# Mutations in a minibinder against the ATP synthase epsilon chain

The target was the ATP synthase epsilon chain from Planctomycetota.

Target sequence: MAGKSFQFTLTTPQGKLLNIAASQVILPAHDGQLGVLPGRAPMVVKLGIGPLRVDVADSSKGEGGSRQYLVEEGFAHMVGDKLTILTSGATAAETLTEGEAQSELTKAEQNAAAATTDQNERTRRQKRVERARVAVRMARSGKGI

Starting binder sequence: SEREEAKEQALKQIDEFVEDFSEEAREEMKEEFENLKELVKEMFKKAGKGGKLTYKVGKDYFIVKYEIPN

Backbone model:
Amino acid sequence: MAGKSFQFTLTTPQGKLLNIAASQVILPAHDGQLGVLPGRAPMVVKLGIGPLRVDVADSSKGEGGSRQYLVEEGFAHMVGDKLTILTSGATAAETLTEGEAQSELTKAEQNAAAATTDQNERTRRQKRVERARVAVRMARSGKGI
Amino acid sequence: SEREEAKEQALKQIDEFVEDFSEEAREEMKEEFENLKELVKEMFKKAGKGGKLTYKVGKDYFIVKYEIPN
Repeated sequence: MAGKSFQFTLTTPQGKLLNIAASQVILPAHDGQLGVLPGRAPMVVKLGIGPLRVDVADSSKGEGGSRQYLVEEGFAHMVGDKLTILTSGATAAETLTEGEAQSELTKAEQNAAAATTDQNERTRRQKRVERARVAVRMARSGKGI
Repeated sequence: SEREEAKEQALKQIDEFVEDFSEEAREEMKEEFENLKELVKEMFKKAGKGGKLTYKVGKDYFIVKYEIPN
């Protein structure tokens, strides 16, 4: 029983979206997905834009055994048996709609196609496109349930 | 040194992240941001005390891990 879970907090500017016991969290690091299990050594990692999956520790009730979010820029840190994610935004996967995500992708791609010599602006436009592509992918793959 | 430079770069990236938040959000999350920075400082400080610090910090990439010996 001990060591089968850790406390997980997902925090955004609007507040704590999750504060639960988790058995596993899979988070988007820059170079791929990173899995977190109980007993992981201390770490700090910067989030990439992508899907976050949280497996709830007590599934004896059989409902909502995992949750998914589209997370944006942020950091994750693990210390002791507590994982904390601080992100500028998190969107529950079940609220993503294909129509809205596709519309945003179109706008983001149009904006990114415009010429700019400002490297920071180019980076921001590329991140907007990346987020929109992830949102479309999540809206298509996760809503069949 | 390379280690000191990596620590300063890591803290700078955190500060830049924090500055993108509104003043209201920074106040609401101030303890979380302070804890994050303090954890990074502690990990770099402990590197010479018997644990192994693994880090890679760059423009688009940030990871700092501390492995506790046996």

Binding was never measured, and all structures and outcomes described here are computational predictions.

## V64I

Val64, in the binder's second strand, formed a backbone hydrogen bond with target Val44. Compared with the starting binder, V64I produced tighter predicted binding, and this design became the baseline.

Ile64 kept the bond. Elsewhere, binder Phe17 gained packing against target Glu73 and Ser88, and binder Tyr66 against target Pro42. Binder Asp20 no longer lay near the like-charged target Glu73, although binder Asp60 lost a backbone hydrogen bond to target His30. The larger side chain may have helped indirectly by adjusting how the binder sat.

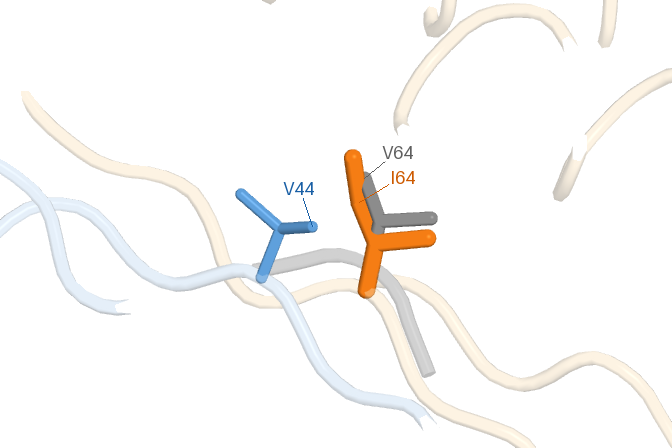
V64I beside target Val44, with the old side chain in gray, the new one in orange and the target in blue. Here and below, any dashes link polar atoms that lie close in one sampled model; the text counts only contacts that most of the models share.

## F17Y and I64Y

Phe17, in the binder's first helix, lay against target Glu73, Gly74, Phe75, Thr87 and Ser88, while binder Ile64 paired with target Val44. With tyrosine at both positions, the design was predicted to be a worse binder and was set aside.

Tyr64 preserved the backbone bond, but Tyr17 touched only Phe75. Its hydroxyl may have fitted poorly, though neither mutation was tested alone.

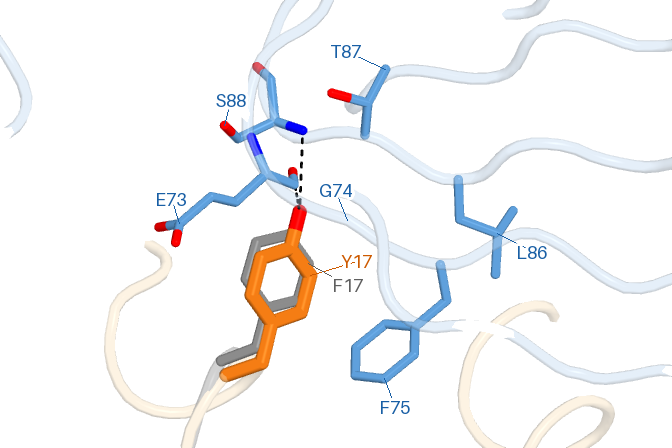
F17Y with target Glu73, Gly74, Phe75, Leu86, Thr87 and Ser88.

## M43A

Met43, in the binder's second helix, rested on target Pro42 and the target's own Met43. M43A was neutral for predicted binding, and the baseline was retained.

Alanine made no lasting target contact, and packing shifted along the helix. The methionine's contacts therefore appeared dispensable.

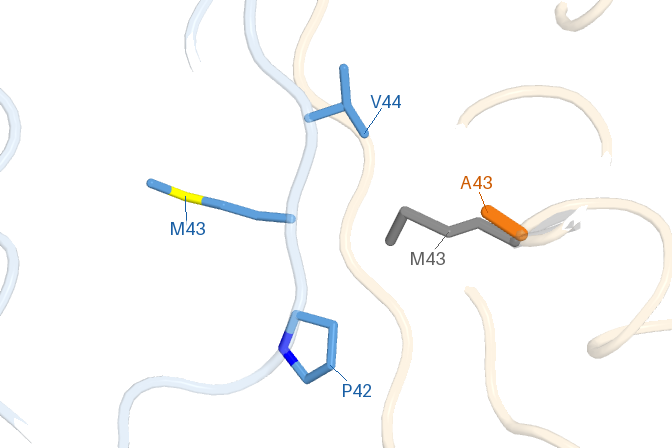
Binder mutation M43A with target Pro42, Met43 and Val44.

## Y61F

Tyr61, in a binder loop, packed against target His30. When Y61F was modeled, the stability of the complex was essentially unaffected, so tyrosine stayed.

Phenylalanine met the same histidine, suggesting that the hydroxyl contributed little.

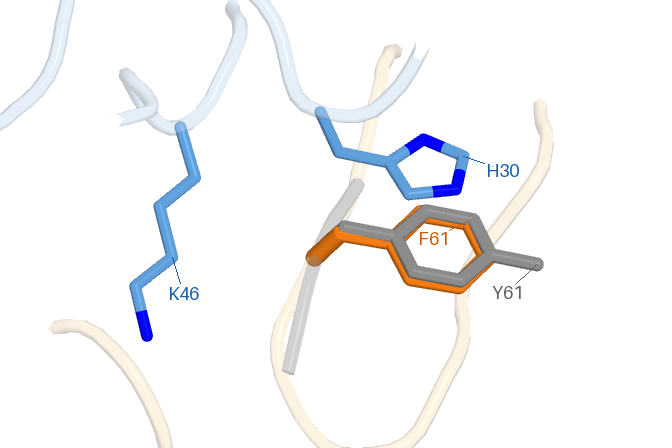
Y61F with target His30 and Lys46.

## M29F

Met29, in the binder's second helix, contacted target Thr11, Thr12, Pro13 and Leu86. Versus the baseline, M29F was predicted to bind worse and was not kept.

Phenylalanine reached the same residues, while binder Asp20 again approached the negatively charged target Glu73. Flexible methionine may have followed this surface better than a rigid ring, but the contacts alone did not explain the loss.

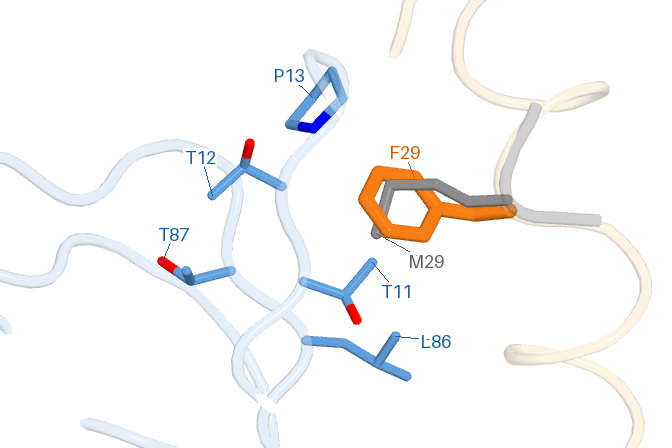
M29F with target Thr11, Thr12, Pro13, Leu86 and Thr87.

## F21G and F62K

Binder Phe21, in a loop, touched target Pro13 and Ser88. Binder Phe62, in the second strand, packed against target Val44, Val45, Lys46 and Phe75 and shared a backbone hydrogen bond with Lys46. The model indicated that F21G with F62K greatly weakened the interface, and the baseline stood.

Neither new residue held a stable target contact, and binder Tyr61 and Lys65 also lost their packing. A few new contacts from the second helix evidently did not compensate. Removing both rings probably sacrificed much nonpolar burial, but their shares could not be separated.

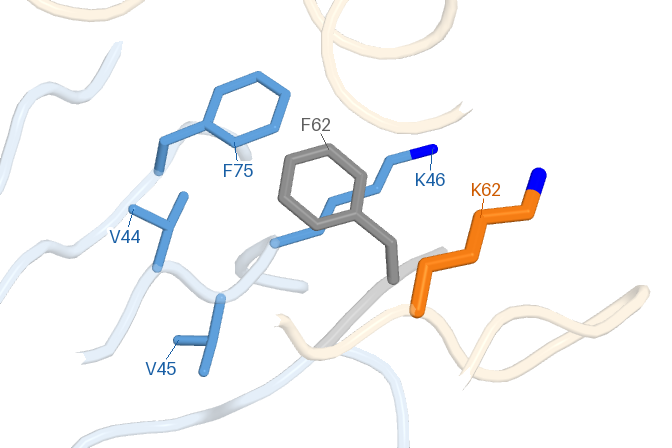
F62K with target Val44, Val45, Lys46 and Phe75.

## E32G

Glu32, in the binder's second helix, leaned on target Leu86. Compared with the baseline, E32G produced roughly equivalent predicted binding and was not adopted.

Glycine only grazed Leu86, and binder Phe21 lost contact with target Ser88. New contacts may have offset this, as binder Arg26 reached target Pro13 and Gln14, and binder Met29 reached target Thr87.

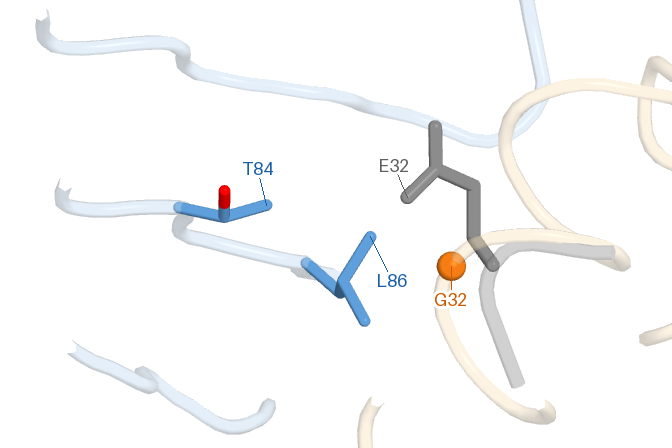
E32G with target Thr84 and Leu86.

## Y61H

Y61H replaced the binder loop tyrosine that lay against target His30. The prediction marked it as probably a neutral change, leaving the baseline in place.

Histidine kept that contact, as phenylalanine had, so several kinds of ring seemed adequate. Binder Asp20 came near target Glu73 again, this time without evident cost.

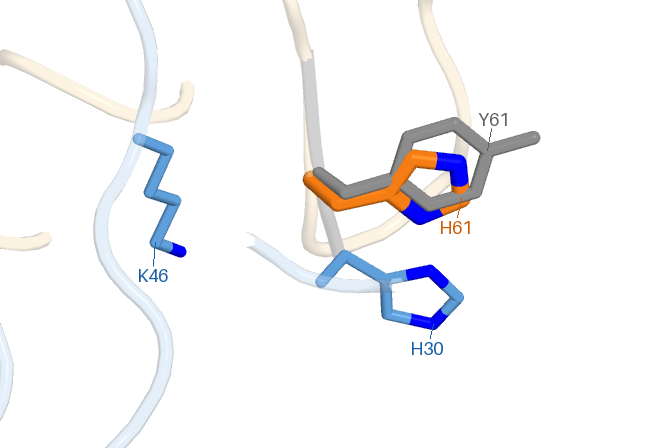
Y61H with target His30 and Lys46.

## L39M

Leu39, in the binder's second helix, touched target Val44, His77 and Val79. L39M was neutral for computed binding and was not carried forward.

Methionine retained these partners and added target Pro42. Leucine apparently covered the patch well enough that extra reach brought no benefit.

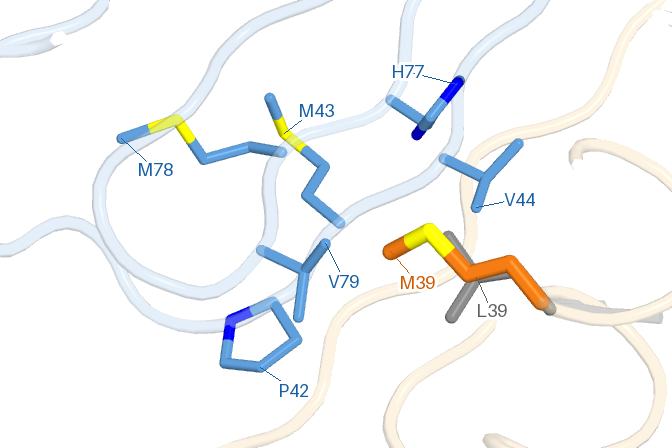
L39M with target Pro42, Met43, Val44, His77, Met78 and Val79.

## Q13V

Gln13, in the binder's first helix, made only glancing contact with target Lys46 and Phe75. When Q13V was modeled, the complex was stabilized, and the mutation joined V64I in the baseline.

Valine packed against both residues. Binder Phe33 also reached target Phe75 and binder Leu36 reached target Leu86, while binder Phe17 lost target Ser88. A compact nonpolar side chain probably suited the aromatic ring and the lysine's hydrocarbon stem better than a polar amide did.

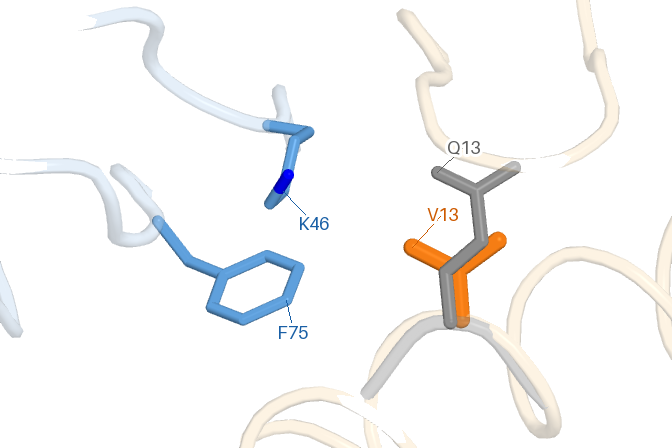
Q13V with target Lys46 and Phe75.

## E32Q

E32Q removed the charge from binder Glu32, the helical residue resting on target Leu86. Versus the new baseline, this design was predicted to bind about equally well, and glutamate remained.

Glutamine packed against the same leucine, implying that the charge mattered little.

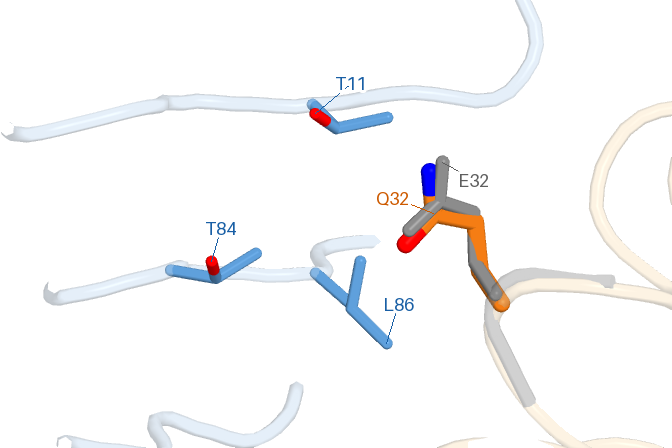
E32Q with target Thr11, Thr84 and Leu86.

## V40Y

Val40, in the binder's second helix, sat against target Val44. According to the model, V40Y severely weakened the interface, and it was discarded.

Tyrosine contacted target Pro42, Val44, His77 and Val79 and hydrogen-bonded to the backbone of target Met43. However, binder Val13 lost target Phe75, binder Phe62 lost target Val44, and binder Asp60 lost a backbone bond to target Lys46. The bulky ring probably made room for itself by displacing the binder, gaining local contacts at the expense of the wider fit.

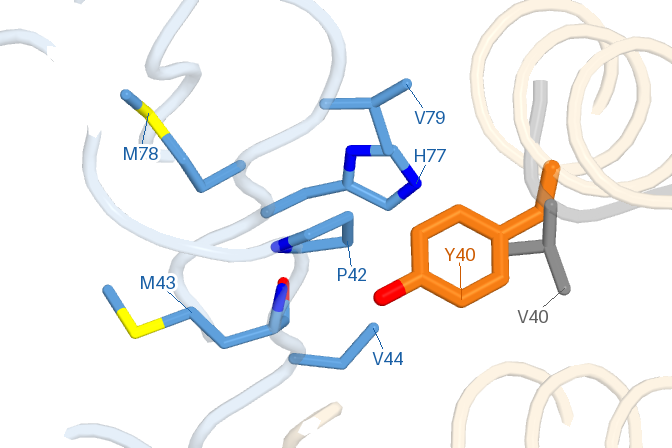
V40Y, with the old binder laid onto the new pose, beside target Pro42, Met43, Val44, His77, Met78 and Val79.

## Y66L

Tyr66, in the binder's second strand, engaged target Pro42 through both packing and a backbone hydrogen bond. Compared with the baseline, Y66L produced similar predicted binding and was not retained.

Leucine kept the bond without the packing, which suggested that this position contributed mainly through its backbone.

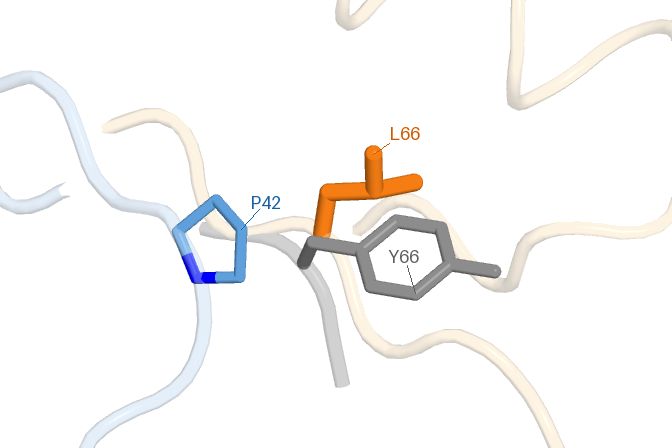
Y66L with target Pro42.

## E28Q

Glu28, in the binder's second helix, lightly brushed target Pro13. E28Q was computed to be probably a neutral change, so the baseline was unaltered.

Glutamine's contact was equally marginal, and the proline offered no charge for either side chain to pair with.

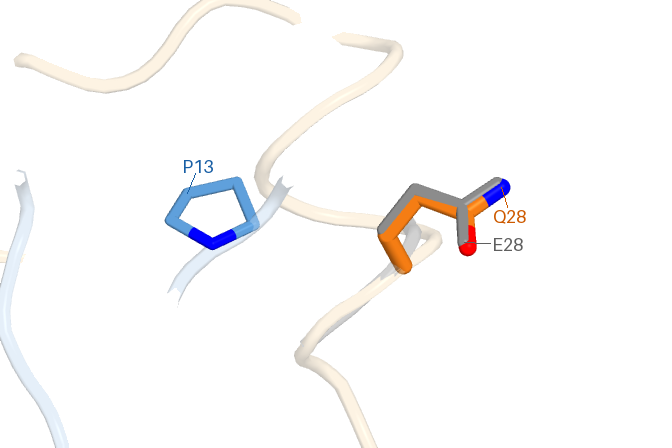
E28Q with target Pro13.

## E5K

Glu5, in the binder's first helix, had no persistent contact with the target. E5K was neutral for predicted binding and was not taken up.

Lysine likewise found no partner, so the charge reversal was presumably too distant to matter.

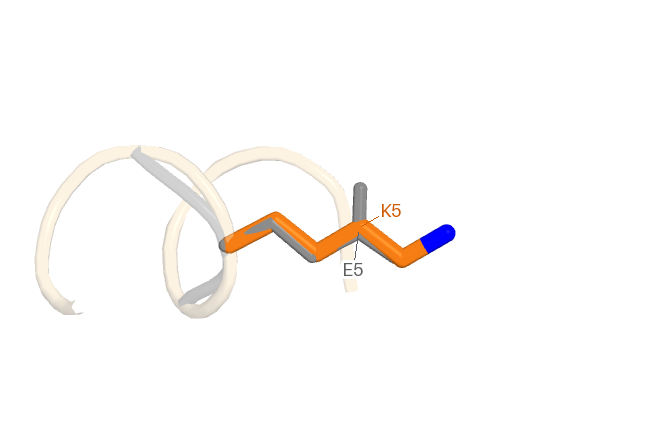
E5K, with no target residue near enough to be drawn.

## E32N

E32N placed a shorter, uncharged side chain where binder Glu32 met target Leu86. When it was modeled, the complex was about as stable as before, and the baseline was kept.

Asparagine still packed against Leu86. Together with glycine and glutamine, it pointed to a position tolerant of changes in length and charge.

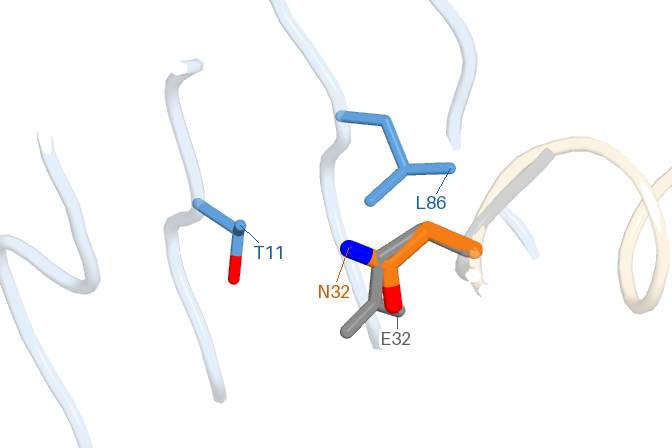
E32N with target Thr11 and Leu86.

## F21M and Y66A

In the baseline, binder loop residue Phe21 touched target Ser88, and binder strand residue Tyr66 packed against and hydrogen-bonded to target Pro42. The model indicated that F21M with Y66A strengthened the interface, and both entered the baseline.

Met21 only skimmed target Pro13, while Ala66 kept both interactions with Pro42. Binder Ile68 gained contact with target Ala41, and binder Leu36 lost target Leu86. Replacing the rings may have let the binder settle more closely, but neither mutation could be credited individually.

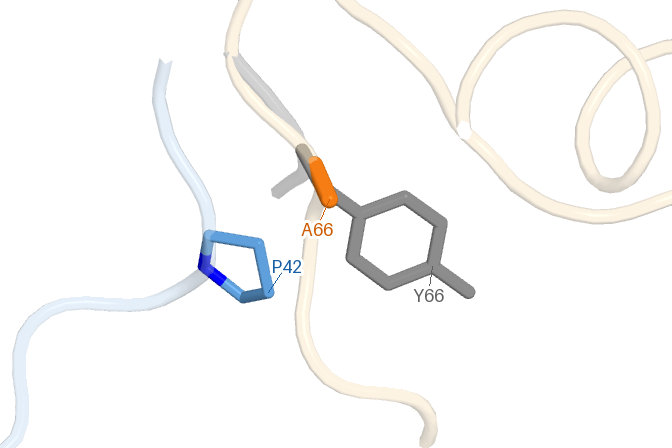
Y66A with target Pro42.

## The design combining Q13V, F21M, V64I and Y66A

The best design overall carried these four mutations. It was predicted to bind far better than the starting binder, and its interface was modeled with confidence.

Final binder sequence: SEREEAKEQALKVIDEFVEDMSEEAREEMKEEFENLKELVKEMFKKAGKGGKLTYKVGKDYFIIKAEIPN

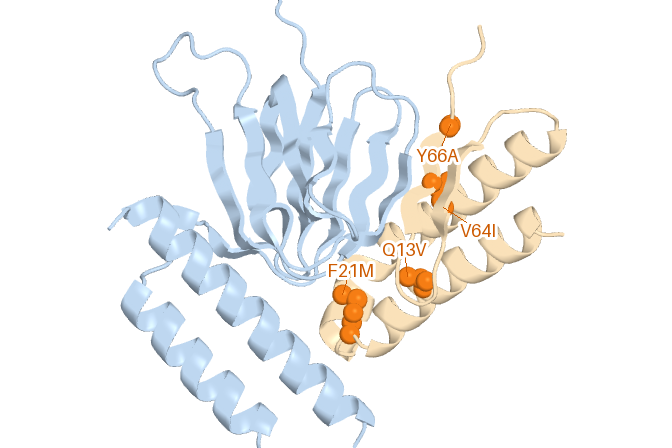
The final complex, with the target in pale blue, the binder in pale orange and side chains that differ from the start as orange spheres.

The predictions favored a binder that paired a strand with the target and covered the adjacent surface with nonpolar helical side chains. Binder positions 62, 64 and 66 made backbone hydrogen bonds to target Lys46, Val44 and Pro42, respectively. Isoleucine was preferred to valine at 64, and 66 needed no large side chain. Target Phe75 was surrounded by binder Val13, Ile14, Phe17, Phe33 and Phe62, with nonpolar valine favored over glutamine at 13. Flexible Met29 of the binder suited target Thr11 to Pro13 and Leu86, while the binder's aliphatic Leu36, Leu39 and Val40 covered target Val44.

The predictions disfavored the aromatic substitutions tried at binder positions 29 and especially 40, the paired tyrosines at 17 and 64, and, strongly, the joint replacement of Phe21 and Phe62 by glycine and lysine. Binder positions 5, 28, 32, 39, 43 and 61 tolerated the mutations tried without improving. Overall, predicted binding favored an intact strand pairing and side chains sized to the available space over bulk that merely added contacts.